The target is a DUF6894 domain-containing protein from Alphaproteobacteria, possibly just one domain of it.

Target sequence: MPKYFIDVAEGTHFIEDEVGTILPDRESGRQVALQSLSDMIKEDLPTGENQTFIATVRDEQGEESYCAKITLSARSSTPLA

Starting nanobody, numbered sequentially along the chain: QVQLQESGGGLVQPGGSLRLSCAASGSDSFIFRVGWYRQAPGKQREQVATITSGGRERYADSVKGRFTISRDNAKNTVYLQMNSLKPEDTAVYYCNAFYLTPDGNTGNSWGQGTQVTVSS

Structure prediction before any mutation:
């Protein structure tokens, strides 16, 4: 079964996957990448109003098969009273 | 688009050394990672070495202790110092960059490749 590497970034902070994961196909790689994005946001709650989170899947040959981006756009509202 | 230009390949005897260069240009992108890959005739391309924006280096087991990846941020250039070269190191060497554009999109660029031949 092929090995895939899931790299993640938050803004310019980048974490390369050094180990990789053996998965049956590219669709499994896509699903793991999306799960990694969800986990990253859950563990590291956004602190600003605009943040970008990226996960990318690459194979052992360095070829990218998937890249996902989640963008937070938020603002604080003025209190009513 | 980040554009990559490799140089420094050539013919060298076993035990010799070469230094490959990968110069990046073409945008105000932030480069997350630069990697060197190689492909010998009839074989799949394989990772040789990578360096991240944070300076973390990784090497294939087959080149550890012989090859060194380094970065010169002032020149936007990544180097691969290849020492103690063996015939098995003969391949086309490719540079790869994964980067973030100013508008928040990502990109992945490959160089054209540079031939390294290790032969008597």

Every structure and binding outcome here comes from computation rather than experiment.

Is the N108K mutant predicted to outperform the running best, here the starting nanobody? No, it underperforms badly. The binder's N108, in CDR3, only grazes target E64. Lysine might seem a natural partner for that acid, but the mutant has no reliable docked structure, and so faint an original contact does not explain the loss.

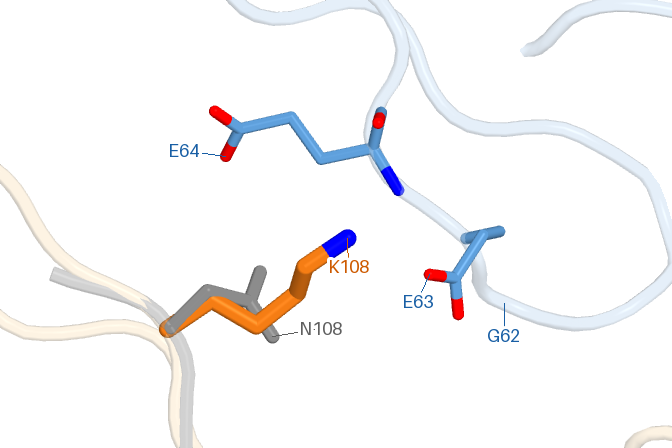
N108K laid onto the earlier design's pose near target G62, E63 and E64, with the old side chain gray, the new one orange and target residues blue. Dashes in these pictures mark polar contacts in a single prediction; the description keeps to bonds found in a majority of the models.

Compare the F98K mutant with the running best: which is predicted to bind more tightly? The running best, by far. The binder's F98, in CDR3, rests on the target strand residues F14 and T56, while the lysine version cannot be placed with confidence. A flexible, charged chain is probably a poor substitute for a flat ring on this largely nonpolar surface.

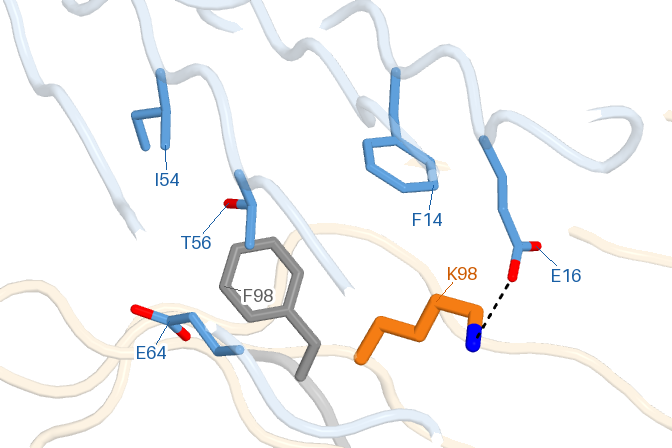
F98K with target F14, E16, I54, T56 and E64.

Does L100F raise, lower or preserve predicted binding? It lowers it sharply. The binder's L100, also in CDR3, brushes target G11, T12 and I54. Such light contact might suggest room to fill, yet phenylalanine leaves the pose uncertain. The site may not accommodate a rigid aromatic ring.

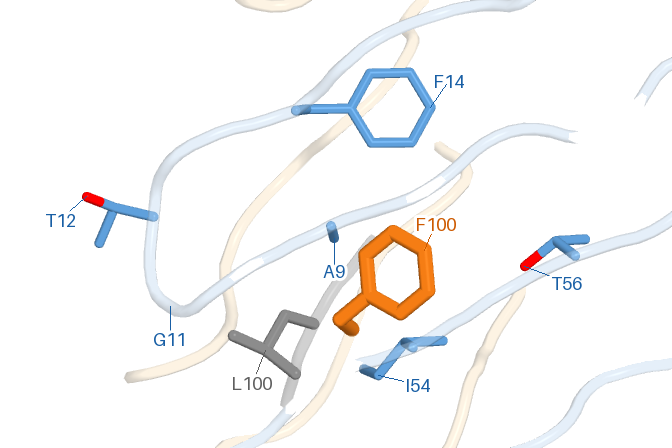
L100F with target A9, G11, T12, F14 and I54.

Could you tell me whether T52Y improves the modelled affinity? No, affinity drops. The binder's T52, in CDR2, fits against target F14 and E16, and no dependable pose emerges with tyrosine. A large ring plausibly crowds a spot where compact threonine already reaches the target.

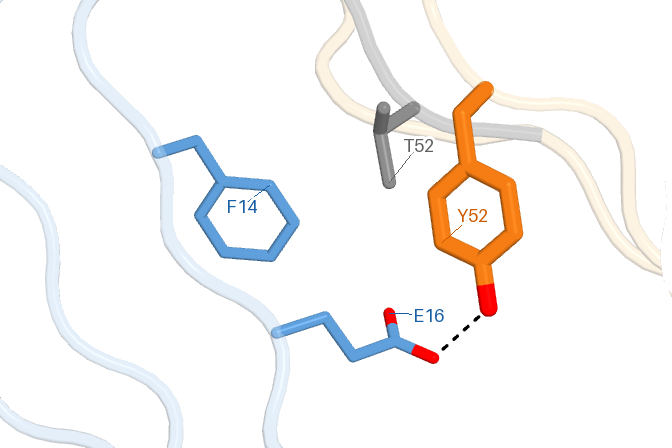
Binder swap T52Y with target F14 and E16.

What happens to predicted binding when the binder carries R33K? It deteriorates greatly. The binder's R33, in CDR1, forms salt bridges with target D7 and E16 and lies against target F14 and R58, despite sharing the latter's charge. Lysine stays positive but gives no trustworthy pose. Charge alone thus seems insufficient: arginine's flat guanidinium group can both stack and donate hydrogen bonds in several directions.

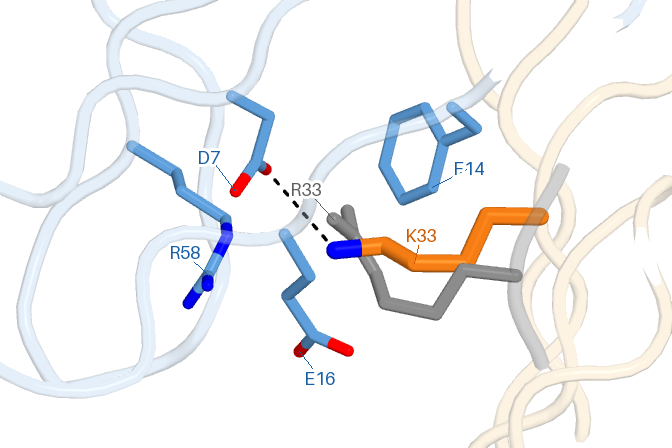
R33K with target D7, F14, E16 and R58.

Would S53Y help or hurt the modelled interaction? It would hurt a great deal. The binder's S53, in CDR2, sits just within reach of target T12 and F14. With tyrosine the docking becomes unreliable, perhaps because so much bulk cannot fit beside those residues.

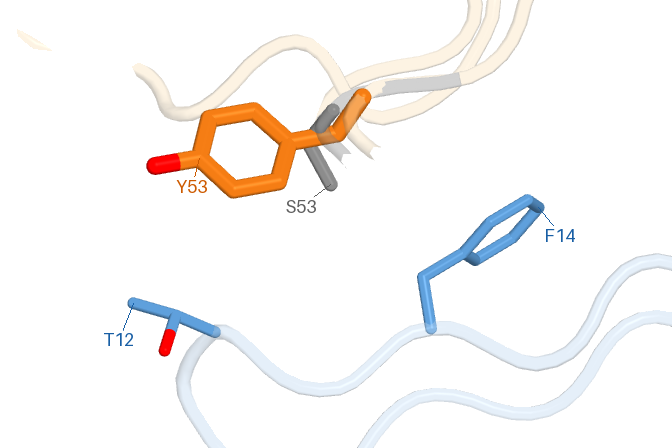
S53Y with target T12 and F14.

Is the F32V mutant expected to outperform the running best? No, it falls far short. The ring of the binder's F32, in CDR1, covers target A9, T12 and F14, whereas the valine mutant has no convincing pose. Valine is hydrophobic too, but probably too short to span this patch.

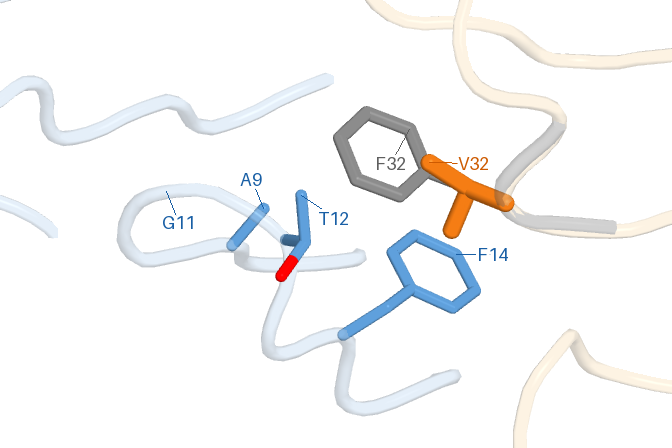
F32V laid onto the earlier design's pose, with target A9, G11, T12 and F14.

Between the R33L mutant and the running best, which is predicted to bind more tightly? The running best, by a wide margin. Leucine avoids any repulsion from target R58, but it cannot form salt bridges with target D7 and E16, and the complex is no longer modelled with confidence. Together with the lysine result, this suggests that the site needs arginine's shape as well as its charge.

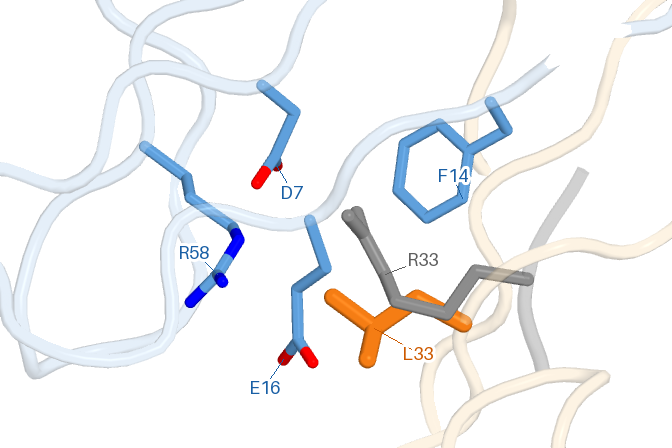
R33L with target D7, F14, E16 and R58.

Does G104E raise, lower or preserve predicted binding? It raises it greatly, and this mutant becomes the running best. Binder position 104, in CDR3, makes a backbone hydrogen bond to target K69 both before and after the swap. Glutamate may restrain the loop and complement the lysine's charge, though no salt bridge appears.

Elsewhere, binder F32 gains contact with target I54, binder F98 reaches target C67, and binder Q47 hydrogen-bonds to target R58. The binder gives up R33's salt bridge to target D7, R56's packing on target E18 and N105's hydrogen bond to target K69. The gain may therefore reflect a resettling of the whole interface.

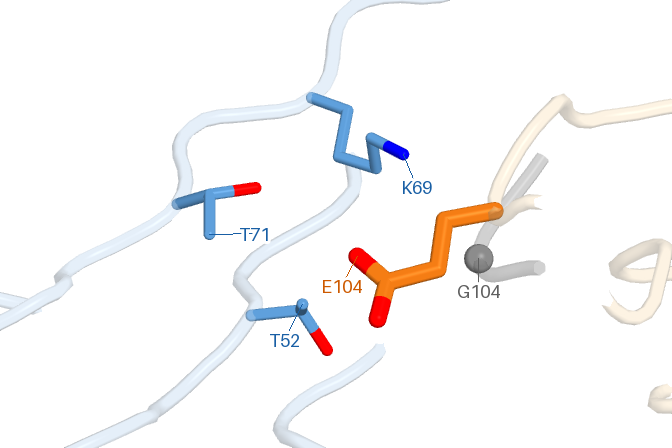
G104E with target T52, K69 and T71.

Could you tell me whether T50Y improves the predicted affinity? No, it declines. The binder's T50, in CDR2, hydrogen-bonds to target E16, while tyrosine merely leans on it. Binder R33 loses its salt bridge to that glutamate and returns to target D7, as binder R56 pairs with target E16 instead. The ring seems to disrupt a better polar arrangement.

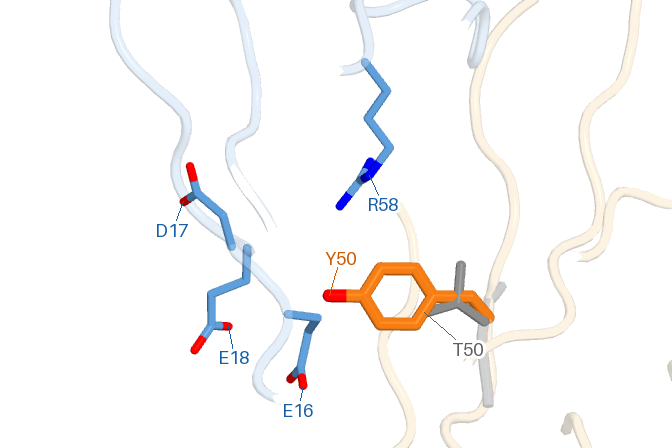
T50Y with target E16, D17, E18 and R58.

What happens to modelled binding when the binder carries F32Y? It improves, and the swap joins G104E in the running best. Tyrosine keeps phenylalanine's contacts with target A9, T12, F14 and I54 and adds a hydrogen bond to the backbone of target G11. The likely benefit is a polar anchor gained without sacrificing the ring.

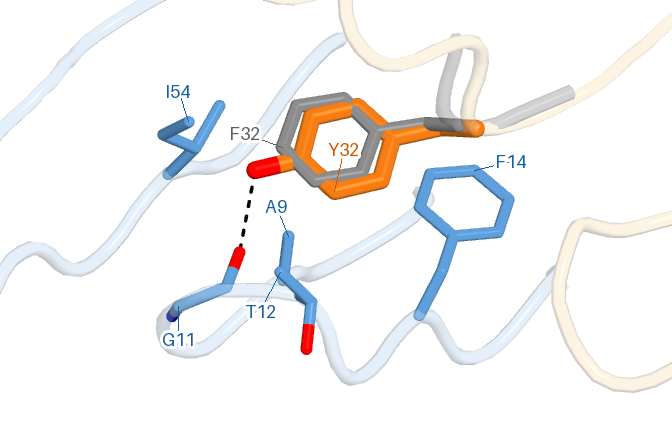
F32Y with target A9, G11, T12, F14 and I54.

Would E57I help or hurt the predicted interaction? Neither, really, so the running best is unchanged. Binder position 57, in CDR2, makes no lasting contact with the target as either glutamate or isoleucine. The hydrogen bond from binder Q47 to target R58 disappears, apparently at little cost.

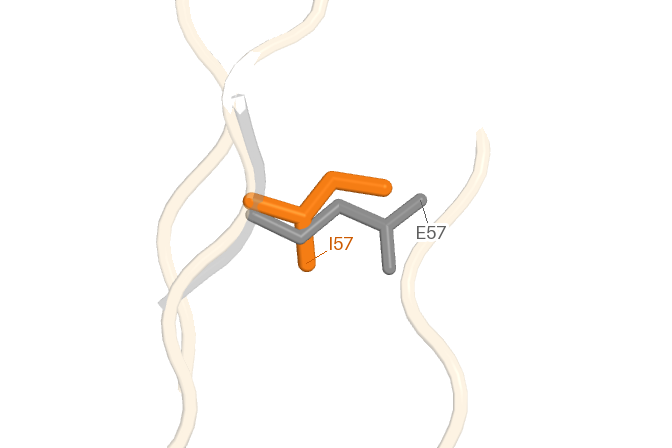
E57I, with no target residue close enough to be drawn.

Is the T106P mutant predicted to outperform the running best? Yes, it does, and it takes over as G104E+F32Y+T106P. At this CDR3 position in the binder, proline lies against target I54 and C67 just as threonine did. Binder N105 recovers its hydrogen bond to target K69, while binder Q47 loses its bond to target R58. Proline suits these nonpolar neighbors and may hold the loop in a favorable shape.

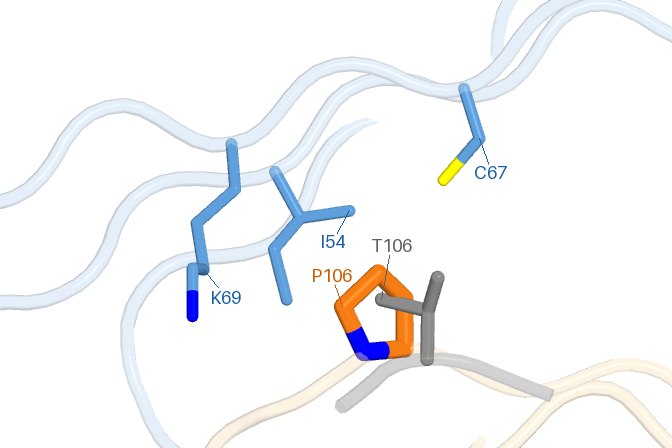
T106P with target I54, C67 and K69.

Compare the Y32Q mutant with the running best: which is expected to bind more tightly? The running best. Glutamine at binder position 32 still touches target F14, but loses target A9 and T12 and the hydrogen bond to target G11. Binder F98 also slips from target F14 and C67 toward target R58. New contacts from binder N108 to target E64 and binder W110 to target E63 do not compensate. As with valine, the missing aromatic ring is the likely cause.

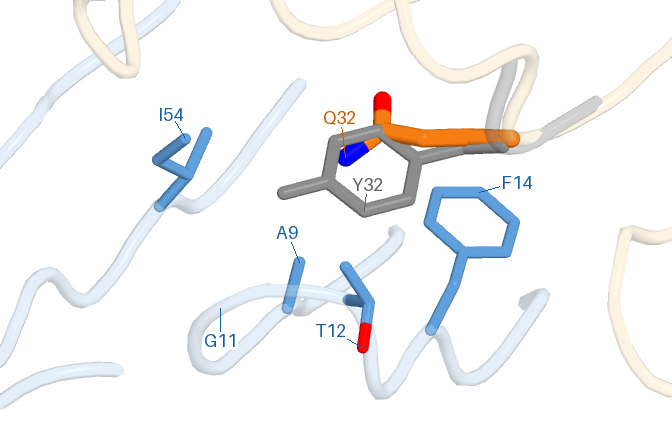
Y32Q with target A9, G11, T12, F14 and I54.

Does F30G raise, lower or preserve modelled binding? It lowers it steeply. The binder's F30, in CDR1, rests on target T12, and glycine keeps no stable contact. Binder Y32 also loses its hold on target G11 and T12, and binder T52 leaves target E16, although binder F98 and L100 pick up other contacts. F30 may help organize CDR1, which flexible glycine would loosen.

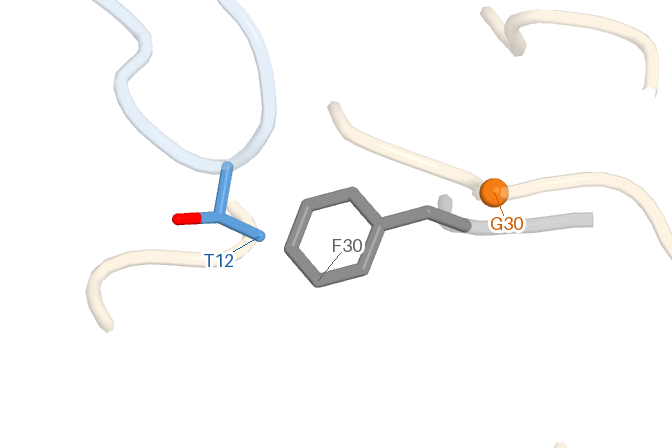
F30G with target T12.

Could you tell me whether L100Y improves the computed affinity? No, it drops a long way. Where the binder's leucine only skims target G11 and I54, tyrosine presses against target A9 and I54. However, binder F98 shifts from target F14 and C67 to target R58 and E64, and binder T50 loses its hydrogen bond to target E16. Considering phenylalanine's result too, a ring here probably gains local contact only by displacing more valuable interactions.

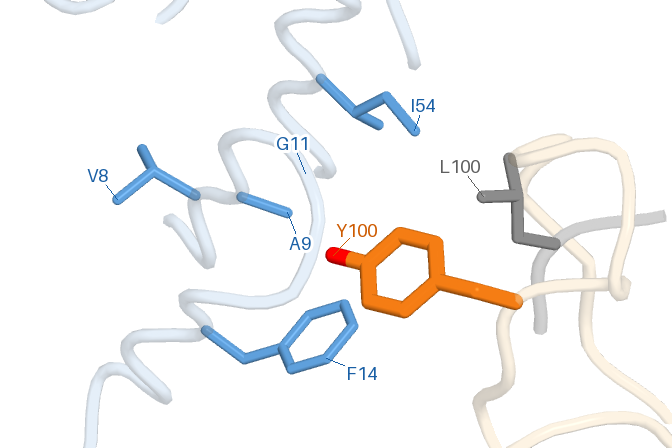
L100Y with target V8, A9, G11, F14 and I54.

The best design overall is F32Y+G104E+T106P, which has a confidently modelled interface and is predicted to bind far better than the starting nanobody.

Final sequence: QVQLQESGGGLVQPGGSLRLSCAASGSDSFIYRVGWYRQAPGKQREQVATITSGGRERYADSVKGRFTISRDNAKNTVYLQMNSLKPEDTAVYYCNAFYLTPDENPGNSWGQGTQVTVSS

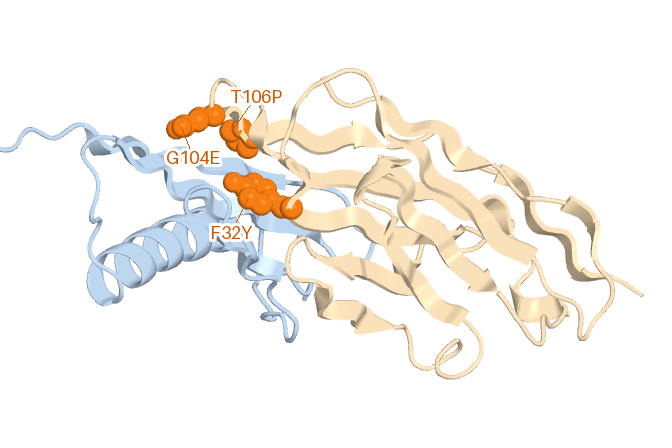
The final complex, with the target pale blue, the binder pale orange and the side chains that differ from the start as orange spheres.

Against this target, the predictions favor aromatic rings over the patch formed by target A9, T12, F14 and T56. Binder F30, Y32 and F98 supply them, with Y32 also bonding to the backbone of target G11. Target E16 is best met by arginine at binder position 33 and the small threonines at 50 and 52. In CDR3, the predictions favor proline at 106 against target I54 and C67, and glutamate at 104, which in the final model hydrogen-bonds to target T52 and, through its backbone, to target K69.

Other modelled contacts were not tested by swaps: binder R56 and R58 engage target E18, and the binder's framework residues Y37, Q44, R45 and W110 meet the target loop from Q61 to E63. The predictions argue against removing the rings at binder positions 30, 32 and 98, replacing the binder's R33, putting lysine at its position 108, or adding aromatic bulk at its positions 50, 52, 53 and 100.